Scientist: The target is an antibiotic biosynthesis monooxygenase from Acetobacteraceae: MSERTAFVVIAEFVARPERMGDFLVECRADAASSVGLEPGCRSFDAVVPDDAPDHVVLYEVYDSAAAFAAHKATAHYARFAQAVAEMTVGTPVVRSCTRVG

The starting nanobody, numbered sequentially along its chain, is: QVQLQESGGGTVQPGGSLKLSCSAAPERFDDDWDVGWFRQAPGQEREFVAGIALMMEIPYYADSVKGRFTISRDNAMNAVYLQMNSVKAEDTAVYYCAAGRQVPNIHLADTYNYWGQGTQVTVSS

Structure prediction before any mutation:
Amino acid sequence: MSERTAFVVIAEFVARPERMGDFLVECRADAASSVGLEPGCRSFDAVVPDDAPDHVVLYEVYDSAAAFAAHKATAHYARFAQAVAEMTVGTPVVRSCTRVG
Amino acid sequence: QVQLQESGGGTVQPGGSLKLSCSAAPERFDDDWDVGWFRQAPGQEREFVAGIALMMEIPYYADSVKGRFTISRDNAMNAVYLQMNSVKAEDTAVYYCAAGRQVPNIHLADTYNYWGQGTQVTVSS
């Protein structure tokens, strides 16, 4: 029996000047709530590239595209989406991925 | 090739409401599209009104419309809407839908690849 292929989302954000600390709080809250409250969220990591300290990259692993859709319907996601609109610049760079390893 | 079509423009009283729609053809909006609404009043520069990044469904608004306008997506109808509530005389303009794949900056007109022809919104008493 093959394991169901994970649905991976990689999202990169650029925080507004002076808002990086606030944005990290929101990223950590979304990560914790997603893993803790969503049965379809397998993992949710937030990282800051060493060479881009105003960037945050989220590596999110879900059971399926439907699980990612369920994630976007949560109250904790609604809070995160507001934080993105308020605290970041530009458009987030977002990719859905198939995990191969 | 994608063509954008706006609809829903017209005349509305101050304090009233209108709903604008943007659709794409022949290609449908999918998750890697970003869609924006811009407006231009006579003698003014085109300005950002609202946008939505479809993958994450994150809405963005100009300060002048926050709390009054709502941008949304309807997957079934393959449309992006701009709900305009509590309209003011200053909202009178031609409203343009703009779209592109993975737009670098949703607030900036120059980063969008496709534009509709515009729909007139007139707020008059």

Colleague: All structures and effects here come from prediction, with no binding measured.

Scientist: What does A53Y/Y60Q do in the nanobody's CDR2?

Colleague: Computed binding goes down sharply. A53 only grazes target T91 and Y60 rests against target A85, but the mutant has no reliable placement, so the contacts cannot separate the two replacements. The starting design remains our template.

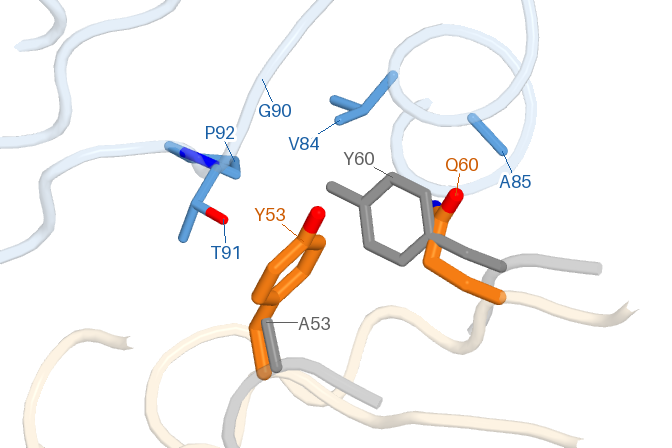
A53Y/Y60Q near target A85 and T91, with old side chains gray, new ones orange and target residues blue. The close-ups each come from a single predicted structure, whose polar contacts are dashed; the text follows the consensus of the predictions, so the two can differ.

Scientist: And P59L, in the same loop?

Colleague: It raises computed binding and becomes the template. Either residue only brushes target A85, but neighbouring I58 now packs against that alanine. Removing proline's backbone constraint may let the loop settle closer.

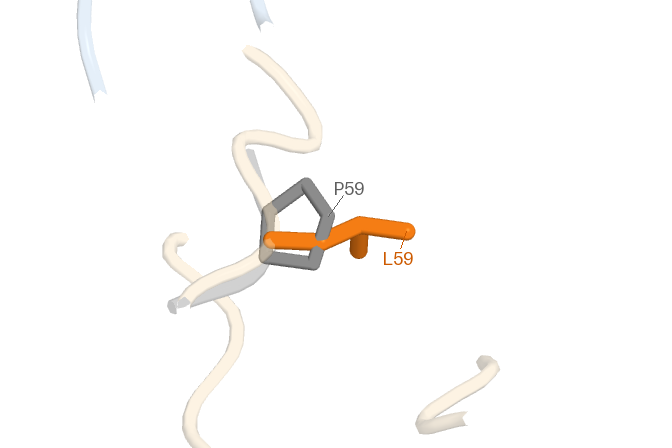
P59L, with no target residue near enough to draw.

Scientist: What about Q102R/N105D in CDR3?

Colleague: Computed binding goes up, and both are carried forward. Q102 hardly reaches target V93 and V94, whereas the longer arginine hydrogen-bonds to the backbone of V94. D105 lies against target G90, as asparagine does. The new bond is a plausible cause, though neither replacement is tested alone.

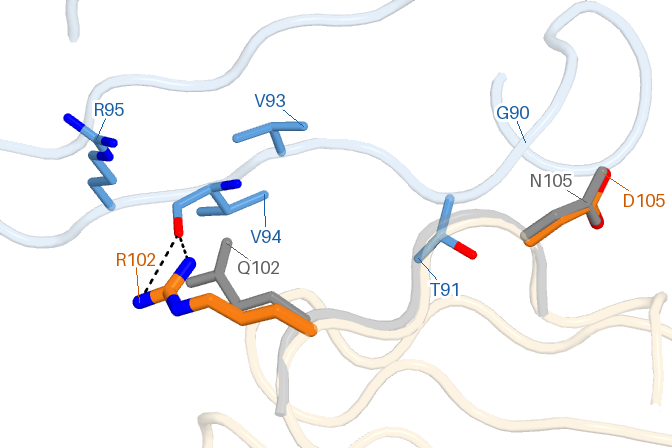
Q102R/N105D beside target G90, V93 and V94.

Scientist: How does M56L/H107R/Y112A fare?

Colleague: Computed binding rises, making this the template. In CDR2, L56 keeps methionine's packing on target F13 and V94 and its backbone bond to Y77, while trading packing on Y77 for P92. Nearby I58 shifts from target P92 to A81.

In CDR3, H107 has no lasting contact, but arginine hydrogen-bonds to the target backbone at A85, T88 and G90, despite the like charge of target R16 nearby. Position 112 has no steady contact with either residue. The three replacements cannot be credited separately from this mutant.

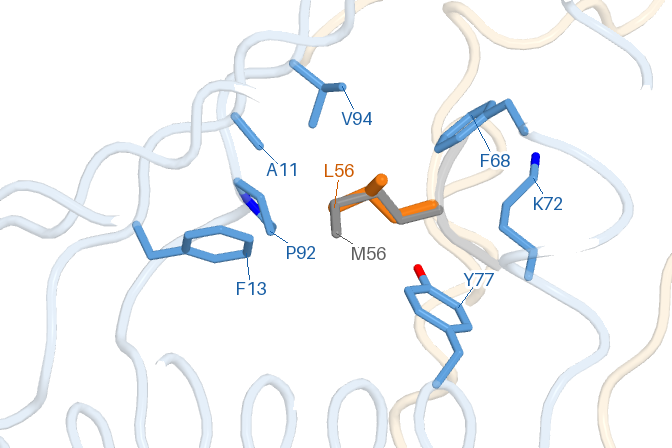
M56L among target F13, Y77, P92 and V94.

Scientist: What happens with D34T/E57W/Y60G?

Colleague: There is a large drop in computed binding. In the template, D34 in CDR1 and E57 in CDR2 just skim target T91 and K72, respectively, while Y60 packs on A85. Glycine removes that ring, but the mutant's position is too uncertain to single out a cause.

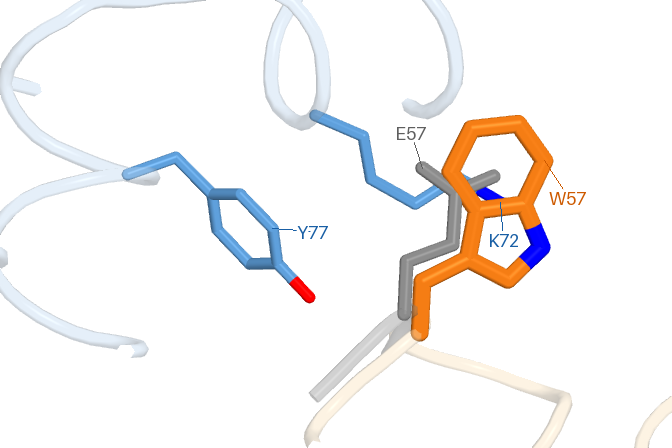
E57W near target K72 and Y77.

Scientist: And L59S/Y60L/R102L?

Colleague: Computed binding falls steeply, and no dependable complex emerges. Serine replaces a marginal contact, Y60 loses the ring that meets target A85, and leucine cannot supply R102's side-chain bond to target V94. Any of these could contribute.

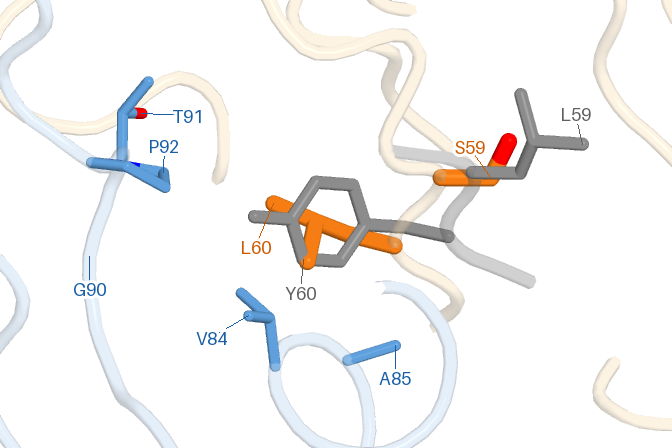
L59S/Y60L near target V84, A85 and P92.

Scientist: What comes of A53L/I58L?

Colleague: Computed binding goes far down. L53 reaches further than alanine, packing on target T91 and P92, while L58 keeps A81 and V84 but exchanges A85 for P92. Binder P104 gains a backbone bond to T91, and I106 swaps its bond there for packing. Meanwhile, L56 loses target F13 and R107 loses its bond to A85. The two leucines may crowd P92 and displace their neighbours.

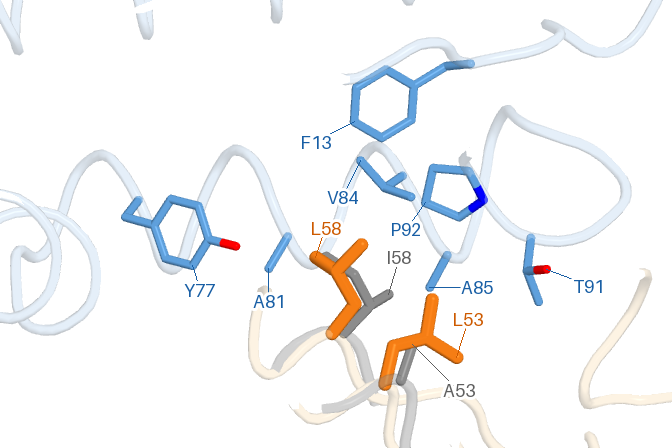
A53L/I58L around target A81, V84, T91 and P92.

Scientist: How about I58F alone?

Colleague: That lowers computed binding greatly. Isoleucine covers A81, V84 and A85 on a target helix. The ring keeps the first two but reaches F13 and P92 in place of A85, and binder L56 moves from target F13 to F68. Phenylalanine seems to intrude on space that L56 already fills.

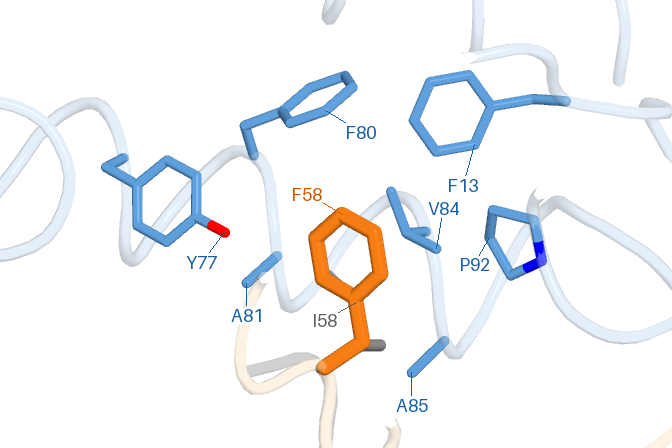
I58F among target F13, A81, V84 and P92.

Scientist: And phenylalanine at the other position, L56F?

Colleague: Computed binding drops a long way. The ring retains target F13, V94 and the backbone bond to Y77, loses P92, and adds packing on V9, A11, F68 and Y77. That wider contact does not explain the decline. Perhaps this hydrophobic pocket accepts methionine or leucine more easily than a rigid ring.

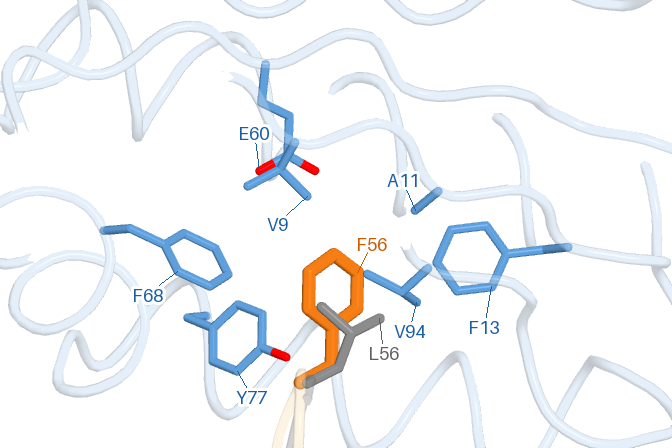
L56F among target V9, A11, F13, F68, Y77 and V94.

Scientist: What does R107L give?

Colleague: A steep fall in computed binding. Leucine cannot make arginine's hydrogen bonds to the target backbone at A85, T88 and G90, and finds no steady contact of its own. Those bonds apparently outweigh any repulsion from target R16. Backbone carbonyls around the end of a helix typically suit arginine's hydrogen-bond donors.

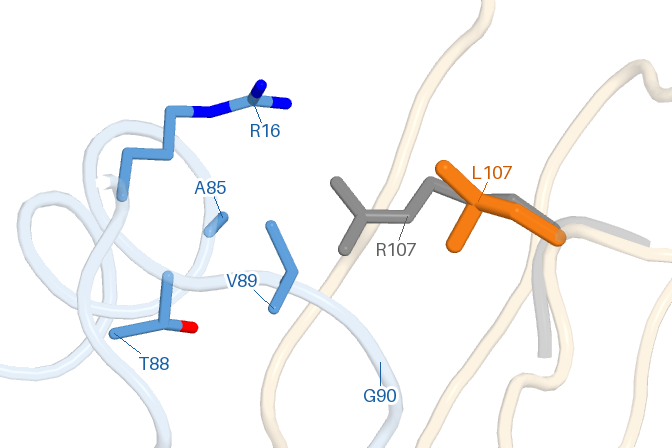
R107L near target R16, A85, T88 and G90.

Scientist: What about L59I?

Colleague: Computed binding is essentially unchanged, so the template keeps leucine. Both isomers only graze target A85, which probably makes their shape less important. R107 loses its bond to A85, suggesting that this particular bond can be spared.

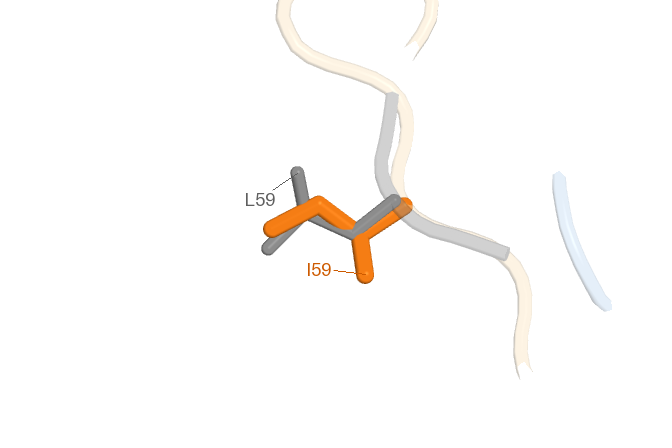
L59I, with no target residue within drawing range.

Scientist: And Y60Q by itself?

Colleague: Computed binding goes down heavily, and the nanobody has no trustworthy placement. Replacing the tyrosine that lies on target A85 is therefore enough to do this. A flexible amide presumably cannot substitute for its broad, flat surface, which may also account for the A53Y/Y60Q result.

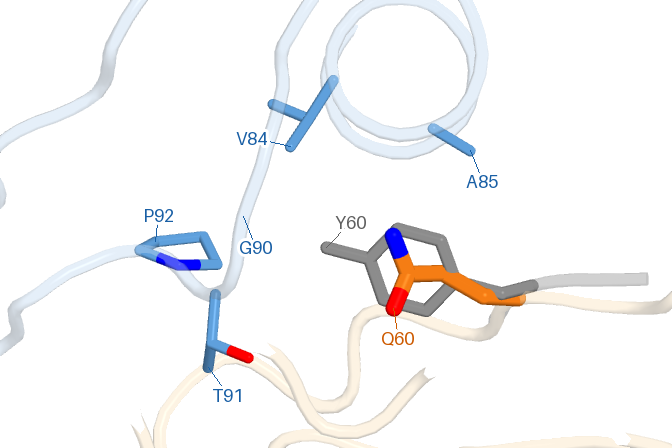
Y60Q near target V84, A85 and P92.

Scientist: How does M55W/Y60M/D105L turn out?

Colleague: Far lower in computed binding. In the template, M55 in CDR2 packs on target V94 and bonds through its backbone to K72, Y60 meets A85, and D105 meets G90. The mutant's arrangement is unresolved, and with Y60 also replaced, I cannot judge tryptophan or leucine individually.

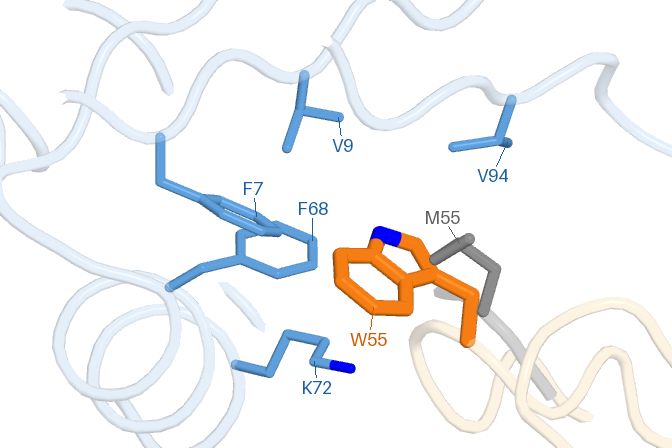
M55W, laid onto the template's pose, near target F68, K72 and V94.

Scientist: What is the effect of A53N/L59M/V103Y?

Colleague: Computed binding declines sharply. N53 brushes target P92 and V94 as well as T91, M59 remains marginal at A85, and Y103 in CDR3 preserves valine's backbone bond to T91. Binder I58 loses its packing on A85, but these modest shifts do not clearly explain so large a fall.

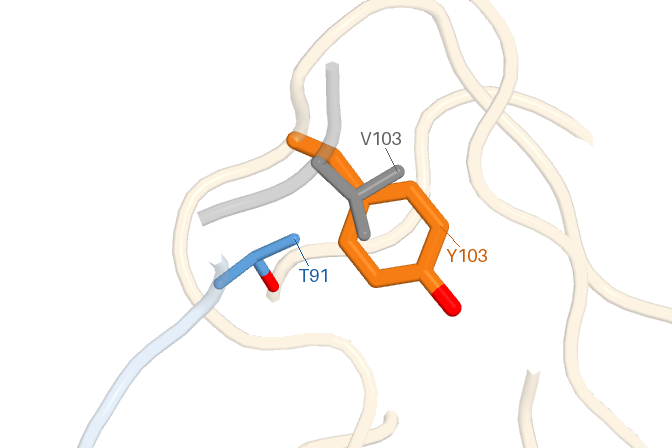
V103Y beside target T91.

Scientist: And D105W?

Colleague: It sends computed binding far down, leaving no convincing complex. Both asparagine and aspartate fit against target G90, where the absence of a side chain allows a close approach. Tryptophan is probably too bulky there.

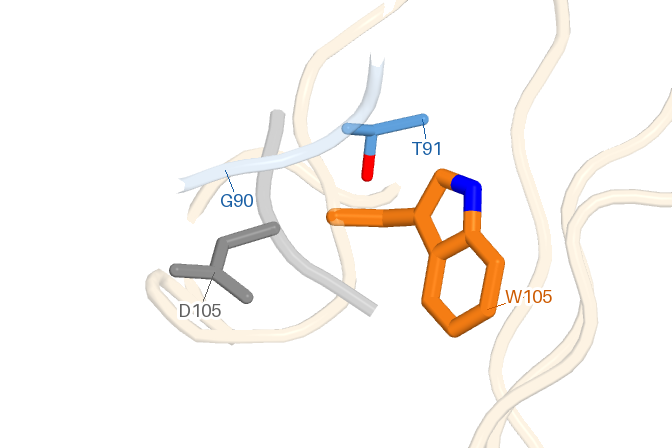
D105W beside target G90 and T91.

Scientist: What does Y60F do?

Colleague: Computed binding goes down greatly, although only a hydroxyl is removed. The ring still packs on target A85, but I58 loses that contact and R107 loses its bond to target T88. The hydroxyl may help position the loops, though no target bond to it is evident.

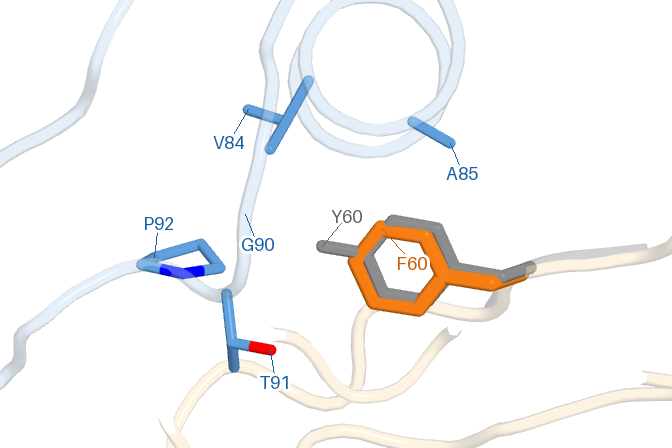
Y60F near target V84, A85 and P92.

Scientist: And D34Y/Y60G?

Colleague: Computed binding plunges, with no reliable placement. A large ring replaces the aspartate skimming target T91, while the ring on target A85 disappears. Losing Y60 could suffice, so this says little about position 34.

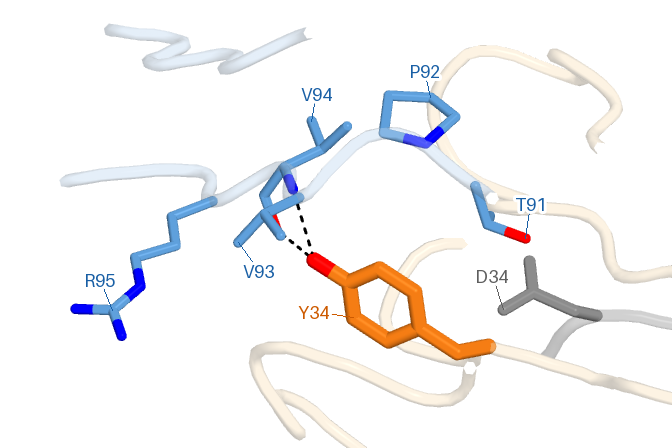
D34Y near target T91, P92 and V94.

Scientist: Which design comes out best overall?

Colleague: The template carrying M56L/P59L/Q102R/N105D/H107R/Y112A. Its computed binding is far above the start, and its interface is predicted with confidence. Its sequence is: QVQLQESGGGTVQPGGSLKLSCSAAPERFDDDWDVGWFRQAPGQEREFVAGIALMLEILYYADSVKGRFTISRDNAMNAVYLQMNSVKAEDTAVYYCAAGRRVPDIRLADTANYWGQGTQVTVSS

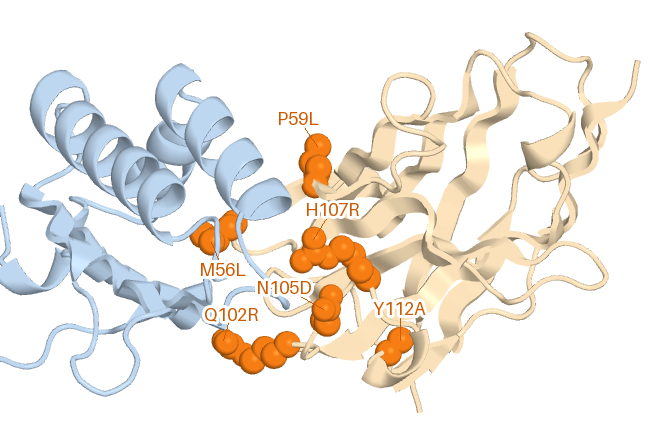
The final complex, with the target pale blue, the binder pale orange and side chains differing from the start as orange spheres.

Scientist: So what does this target want from a binder?

Colleague: The predictions favor moderately sized hydrophobic side chains in CDR2: leucine at 56 against target F13, P92 and V94, and isoleucine at 58 along A81, V84 and A85. M55 also meets target V94, and position 60 needs tyrosine specifically among the residues tried. Position 59 accepts leucine or isoleucine.

In CDR3, they favor hydrogen bonding to the target backbone, from R107 around T88 and G90 and probably from R102 at V94. The binder backbone at 103, 104 and 106 holds target T91, and a small polar residue at 105 fits against G90.

They argue against phenylalanine at 56 or 58, tryptophan at 105, leucine at 107 and replacing Y60. Extra contacts alone are a poor guide, since several mutants touch more of the target yet have much lower computed binding.